Our starting design is an antibody Fv that sits against a nucleotidyltransferase domain protein from Streptococcus, with both of its chains touching the target.

Here is the target: MVYTIDQIKEKIVPIAKQYDLSKIYLFGSYARGEADEKSDVDIALELEDDSIYFDVYGRLLTIFDGNIDILLVSDLLSPKTNIGKLVKKNFLNDREVIYEKSIS

And here is the starting design: VH: EVQLVQSGAEVKKPGSSVKVSCKASGGTFSNNAFSWVRQAPGQGLEWMGGIVVSYGVANYAQKFQGRVTITADESTSTAYMELSSLRSEDTAVYYCARAKLISMVLIPESWGQGTLVTVSS VL: NFMLTQPHSVSESPGKTVTISCTRSSGSIIGHYLYWYQQRPGSAPTTVIYRYSQRPSGVPDRFSGSIDSSSNSASLTISGLKTEDEADYYCQSSDETKGVNVFGGGTKLTVL

Predicted complex (target, then binder):
């Protein structure tokens, strides 16, 4: 199944509000408009409190039937390996904000 | 679909090196990533490392850091794994696998036939 | 690093159901995708479960994967057991920040 970006947002926003998430990025093939049936949805979570990460991970995994790849922005921005540095570069080039908490 | 054919079995002496090749066909080699996994006789699978071909960037398991080098040659559509300072416990079947980059790791998806490396005096 | 612990062997009769466990020693099993591979004697491994519970095309629906966060474990369940299911089974997961993959020790399934 190939999601539209609006379908991805519809699935993510209720979870983002439930857990009071700060920001969620889309990146990879979906952000580039190159996704096919074999593509995962690549998202990065910006969390103020990492303790909720595994709960959010499990909820998103269920909603996308496992066709999702979830990373912390903090891990993406502090890679420890050369492949990690590659992933960081691609994230910074491709990313689009698909959810951001309002500050008012 | 990428098909993987590995080089033939080798017999090596302790202290020497081995370089196993993994030739890919039926797909675009430069868009591929590969993992290398070994299996000692009667033992389990052990991940050694992998490479993202288009960038030439590799990661290695800590156990093999300093002894293993994983490379790729786009002109021949071939990935390589070289293991140095061989010991008898390095006797194993060495597999290459086409891998998918997921969450900064290279997950094996489809495997070559394996290459037996025997280290004996 | 972490370890994945599997039973060394399991056995069951044709037509029955078997479950193979895979327990992660450190870090949560949720948050680190887990995969199952089947290896028949003399053959390369093949994927039977990816991302905890998904089946690749061609894998029968009698193969299923699940997780249990309270025991920090994953399970491969094979129902309607057939003699061709006799193989070694490995789980695999990762430490994404270190960029490494770890296999479980493997489980020999015997179909009696």

Every structure and binding effect I describe is computed, not measured. H: and L: mark the antibody's heavy and light chains, unprefixed residues are the target's, and numbering runs sequentially along each chain.

The heavy chain covers a hydrophobic helical patch at Ile83, Leu86 and Val87, and reaches the acidic Asp40 and Asp69. The light chain lies against Phe54, Tyr57 and Leu61. Each variant builds on the best design so far.

We begin with H:tyrosine 55 to leucine and L:tyrosine 52 to leucine. These rings rest on Leu86 and Leu61, respectively. Relative to the start, the pair weakens the predicted association. No reliable pose emerges, so we cannot say which ring is missed.

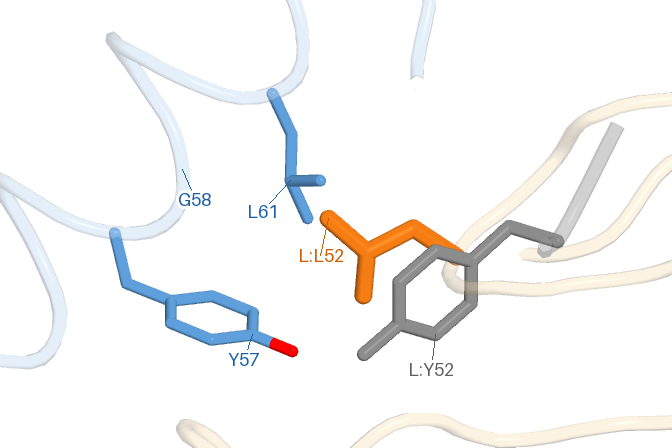
L:tyrosine 52 (gray) to leucine (orange), with the target's Tyr57, Gly58 and Leu61 in blue. Each close-up shows one of several predicted models, with close polar atoms joined by dashes; the discussion ignores those that don't recur across predictions.

Now take H:asparagine 59 to tryptophan with L:lysine 98 to serine. The asparagine hydrogen-bonds to Thr81 and touches Ile83, while the lysine grazes Thr81. So mutated, the antibody is expected to bind far less strongly. Its placement is uncertain, but tryptophan may be too bulky for this polar contact.

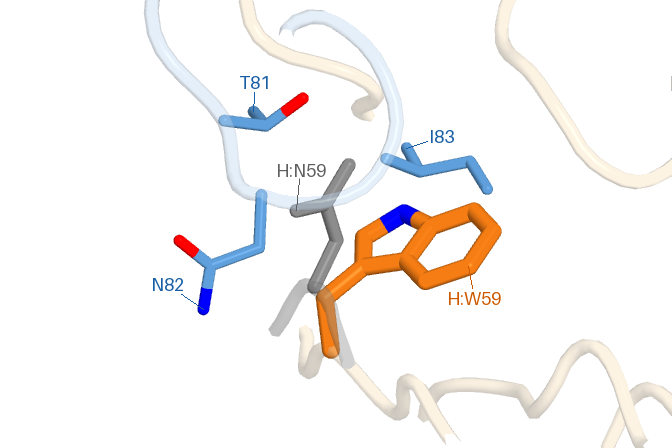
H:asparagine 59 to tryptophan, beside Thr81, Asn82 and Ile83.

Next come H:tyrosine 55 to valine, over Leu86, and L:serine 28 to tyrosine, over Phe54. The prediction is roughly affinity-neutral, and we keep neither. Both new residues retain the old partners, suggesting that these positions tolerate different sizes.

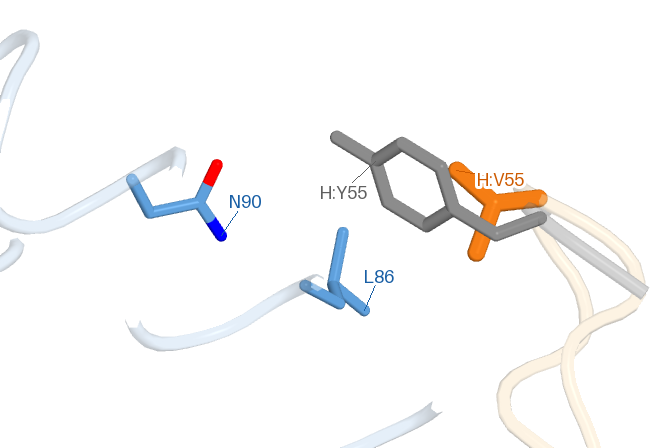
H:tyrosine 55 to valine, near Leu86 and Asn90.

Consider H:glycine 50 to isoleucine with H:valine 57 to tyrosine. The glycine just reaches Ile83, and the valine sits against Asn82 and Ile83. For the modelled complex, this is a strongly affinity-reducing change. There is no dependable pose, though enlarging both residues plausibly crowds Ile83.

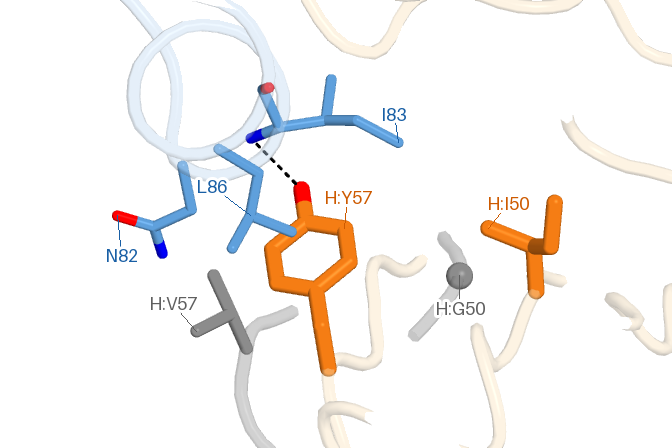
H:valine 57 to tyrosine and H:glycine 50 to isoleucine, with Asn82, Ile83 and Leu86.

What about L:glycine 31 to leucine, where the glycine skims Phe54 and Tyr57? It leaves the predicted association about the same, so we stay with the start. The leucine finds Tyr53, and hydrogen bonds appear elsewhere to the backbone of Ile70 and Lys80. Added contacts, it seems, need not add up to a gain.

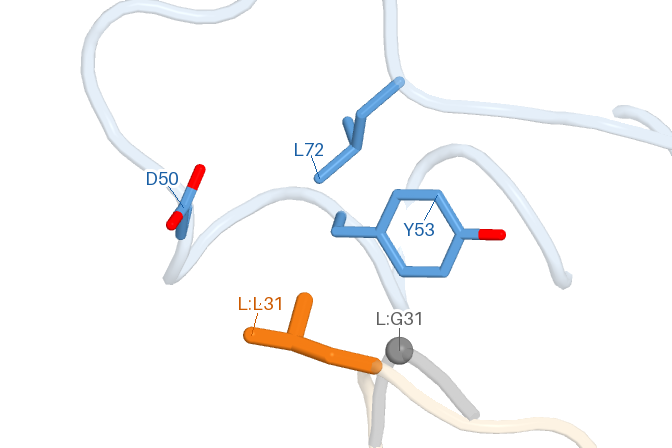
L:glycine 31 to leucine near Asp50, Tyr53 and Leu72, with the old binder laid onto the new pose.

Now we pair H:tyrosine 55 to aspartate with L:isoleucine 30 to leucine. The tyrosine contacts Leu86, and the isoleucine contacts Phe54 and Tyr57. With these mutations the antibody is predicted to bind more strongly, and both carry forward. Their partners stay the same, while H:Met104 picks up Leu76. A subtly better fit may be responsible, but neither mutation can take the credit alone.

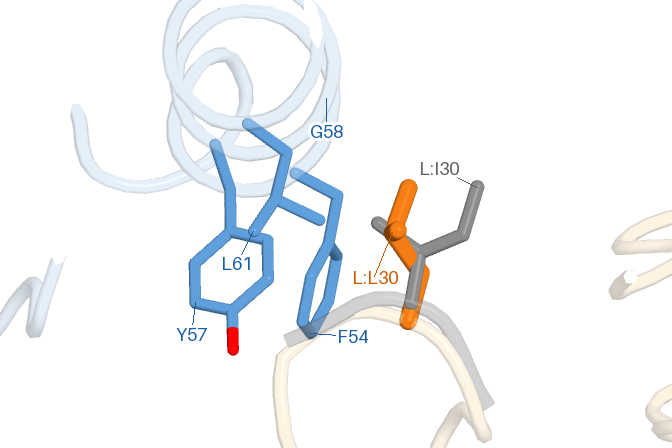
L:isoleucine 30 to leucine, among Phe54, Tyr57, Gly58 and Leu61.

On that design, we try H:valine 57 to leucine and H:serine 103 to leucine. The valine meets Asn82 and Ile83; the serine hydrogen-bonds to Asp69 and touches Leu71. The computed verdict is sharply affinity-reducing. H:Leu57 trades Ile83 for Leu86, H:Leu103 meets Asp69 without hydrogen bonding, and H:Val52 and H:Leu101 lose hydrophobic contacts. The extra bulk probably unsettles the fit, and covering a carboxylate with hydrocarbon is generally costly.

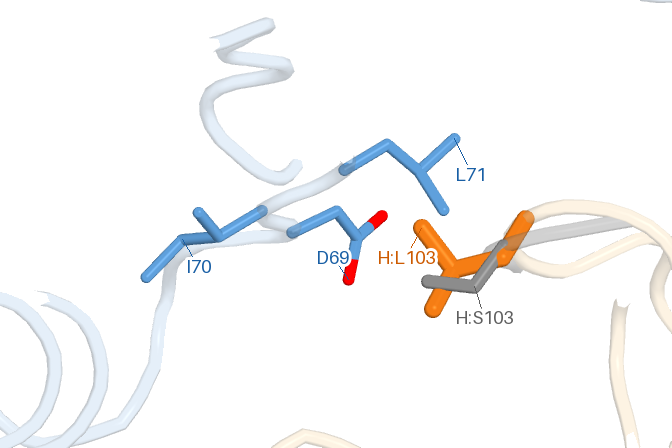
H:serine 103 to leucine, beside Asp69, Ile70 and Leu71.

Take H:lysine 100 to tyrosine alone. The lysine forms a salt bridge with Asp40 and a hydrogen bond to the Lys38 backbone. In the modelled complex, this change reduces affinity. Tyrosine makes no lasting contact, which suggests that this acidic loop needs the lysine's positive charge and flexible reach.

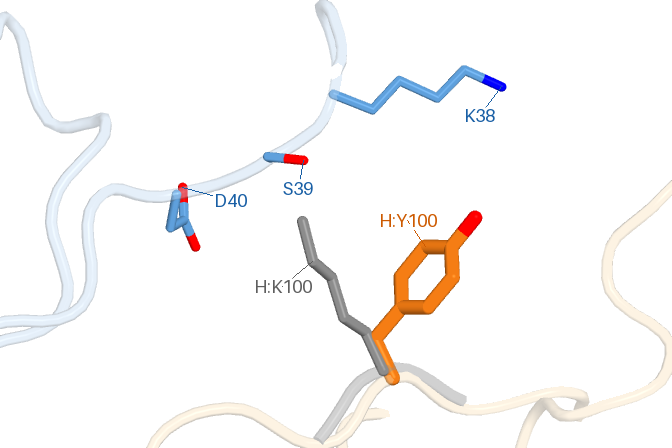
H:lysine 100 to tyrosine, with Lys38, Ser39 and Asp40.

Next are L:serine 28 to asparagine and L:lysine 98 to aspartate. The serine rests on Phe54, and the lysine only brushes Thr81. Relative to the best design so far, they strengthen the predicted association, and we keep both. L:Asn28 stays on Phe54, while L:Asp98 makes a salt bridge with Lys80. That charge pairing is an appealing explanation, although this variant does not isolate it.

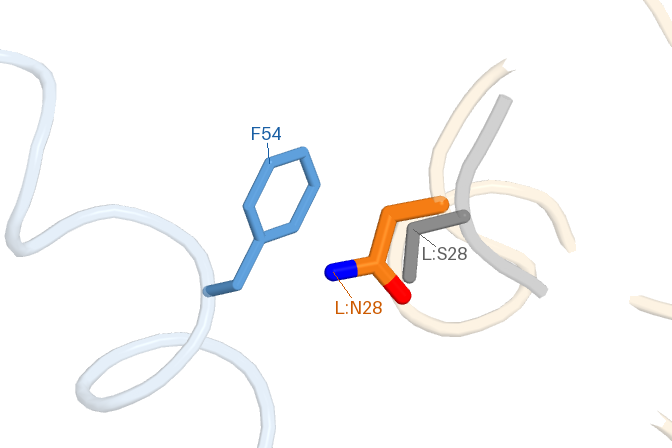
L:serine 28 to asparagine, against Phe54.

Now consider H:leucine 101 to aspartate with L:threonine 97 to arginine. The leucine lies on Val87, and the threonine now lightly touches Lys80 and Thr81. This antibody is expected to bind much less strongly. L:Arg97 gains a salt bridge with Asp75, but H:Asp101 lands near Asp40, and H:Ser103 loses its hydrogen bonding to Asp69. Repulsion between the acids and the lost contacts likely outweigh the new bridge.

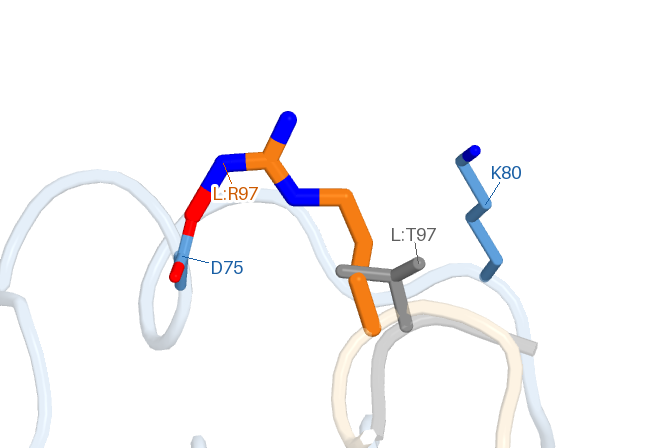
L:threonine 97 to arginine, with Asp75 and Lys80.

Suppose we restore the original residues with H:aspartate 55 to tyrosine and L:leucine 30 to isoleucine. The aspartate touches Leu86, and the leucine now spans Phe54, Tyr57 and Gly58. The prediction reads affinity-reducing, so aspartate and leucine stay. Tyrosine still meets Leu86, but isoleucine misses Gly58. Leucine's branching may suit that helix better, though again both positions change together.

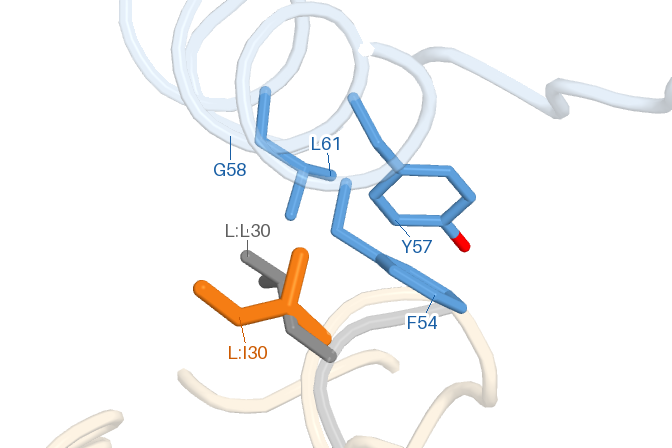
L:leucine 30 to isoleucine, among Phe54, Tyr57, Gly58 and Leu61.

We return to L:tyrosine 52 to leucine, this time alone, replacing the ring that lies on Leu61. For the complex, it is a change that lowers predicted affinity. Leucine scarcely reaches Leu61, and L:Tyr33 loses its hold there too. The broad ring apparently supports packing beyond its own.

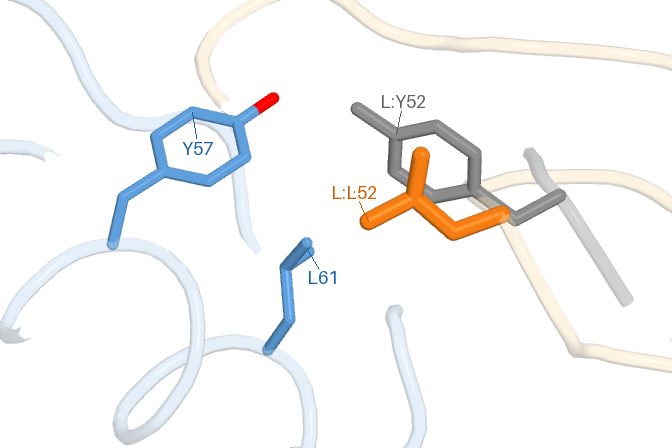
L:tyrosine 52 to leucine, near Tyr57 and Leu61.

Next we combine H:valine 57 to phenylalanine with H:leucine 106 to isoleucine. Both old residues press against Ile83, and the valine also meets Asn82. The pair greatly weakens the computed association. No trustworthy pose results, but crowding is plausible: every variant that enlarges H:Val57 has fared badly, though always alongside another mutation.

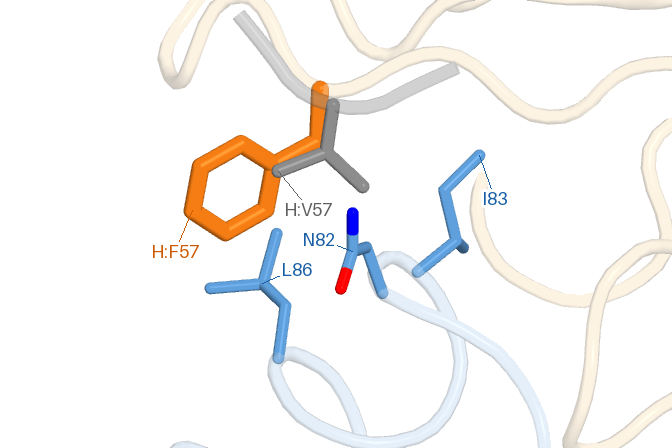
H:valine 57 to phenylalanine, beside Asn82, Ile83 and Leu86.

Now take L:glutamine 54 to lysine, where the glutamine hydrogen-bonds to the Asp65 backbone. With this mutation the antibody is predicted to bind more strongly, and we keep it. Lysine preserves that bond, H:Met104 gains Leu71, and H:Ser103 loses a hydrogen bond to Asp69. A positive charge beside the acidic Asp65 probably helps.

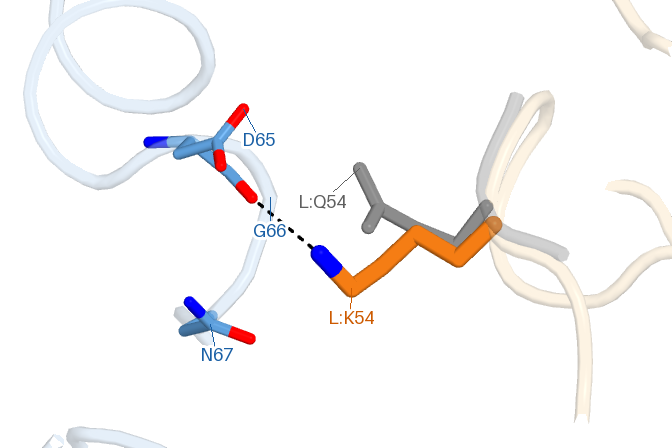
L:glutamine 54 to lysine, with Asp65, Gly66 and Asn67.

Consider H:glycine 56 to aspartate with H:isoleucine 102 to valine. The glycine has no persistent target contact, and the isoleucine grazes Asp69. The computed verdict is affinity-enhancing, and both stay. Their own contacts are unchanged and do not explain the gain. The effect may be indirect, since H:Asn59 gains a hydrogen bond to the Asn82 backbone and L:Arg51 a salt bridge with Asp69.

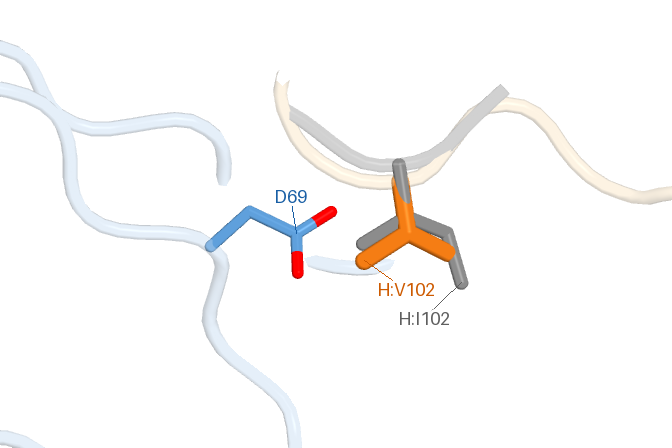
H:isoleucine 102 to valine, near Asp69.

That gives us the best design overall, predicted to bind far more strongly than the start, with a confidently modelled interface. It carries H:Asp55, H:Asp56, H:Val102, L:Asn28, L:Leu30, L:Lys54 and L:Asp98.

Here is its sequence: VH: EVQLVQSGAEVKKPGSSVKVSCKASGGTFSNNAFSWVRQAPGQGLEWMGGIVVSDDVANYAQKFQGRVTITADESTSTAYMELSSLRSEDTAVYYCARAKLVSMVLIPESWGQGTLVTVSS VL: NFMLTQPHSVSESPGKTVTISCTRSSGNILGHYLYWYQQRPGSAPTTVIYRYSKRPSGVPDRFSGSIDSSSNSASLTISGLKTEDEADYYCQSSDETDGVNVFGGGTKLTVL

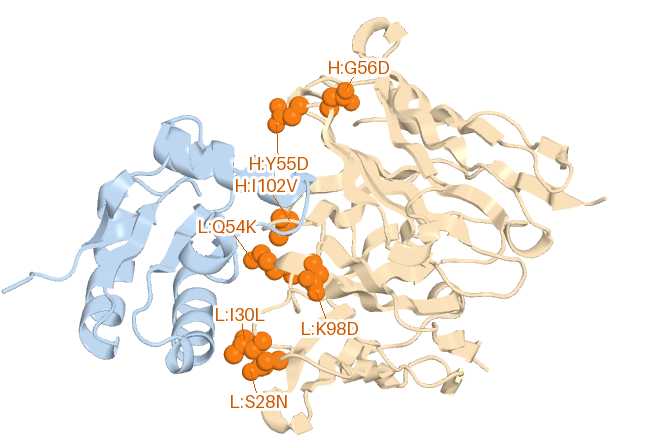
The whole final complex, with the target pale blue, the binder pale orange and side chains that differ from the start as orange spheres.

So what does this target want? Around Ile83, Leu86 and Val87, the predictions favor aliphatic side chains at H:Val52, H:Val57, H:Met104 and H:Leu106, with H:Asn59 supplying hydrogen bonds alongside. From Phe54 to Leu61, they favor L:Leu30 and the aromatic L:Tyr52, supported by L:Tyr33.

They also favor complementary charges. In the final model, H:Lys100 and L:Arg51 pair with Asp40, L:Arg51 also with Asp69, L:Lys54 with Asp65, and L:Asp98 with Lys80. Apart from L:Lys54, the retained mutations are supported only as pairs.

The predictions argue against giving up the charge of H:Lys100 or the ring of L:Tyr52. Less certainly, because those mutations come in pairs, they discourage an acid in place of H:Leu101 and extra bulk at H:Gly50, H:Val57, H:Asn59 or H:Ser103.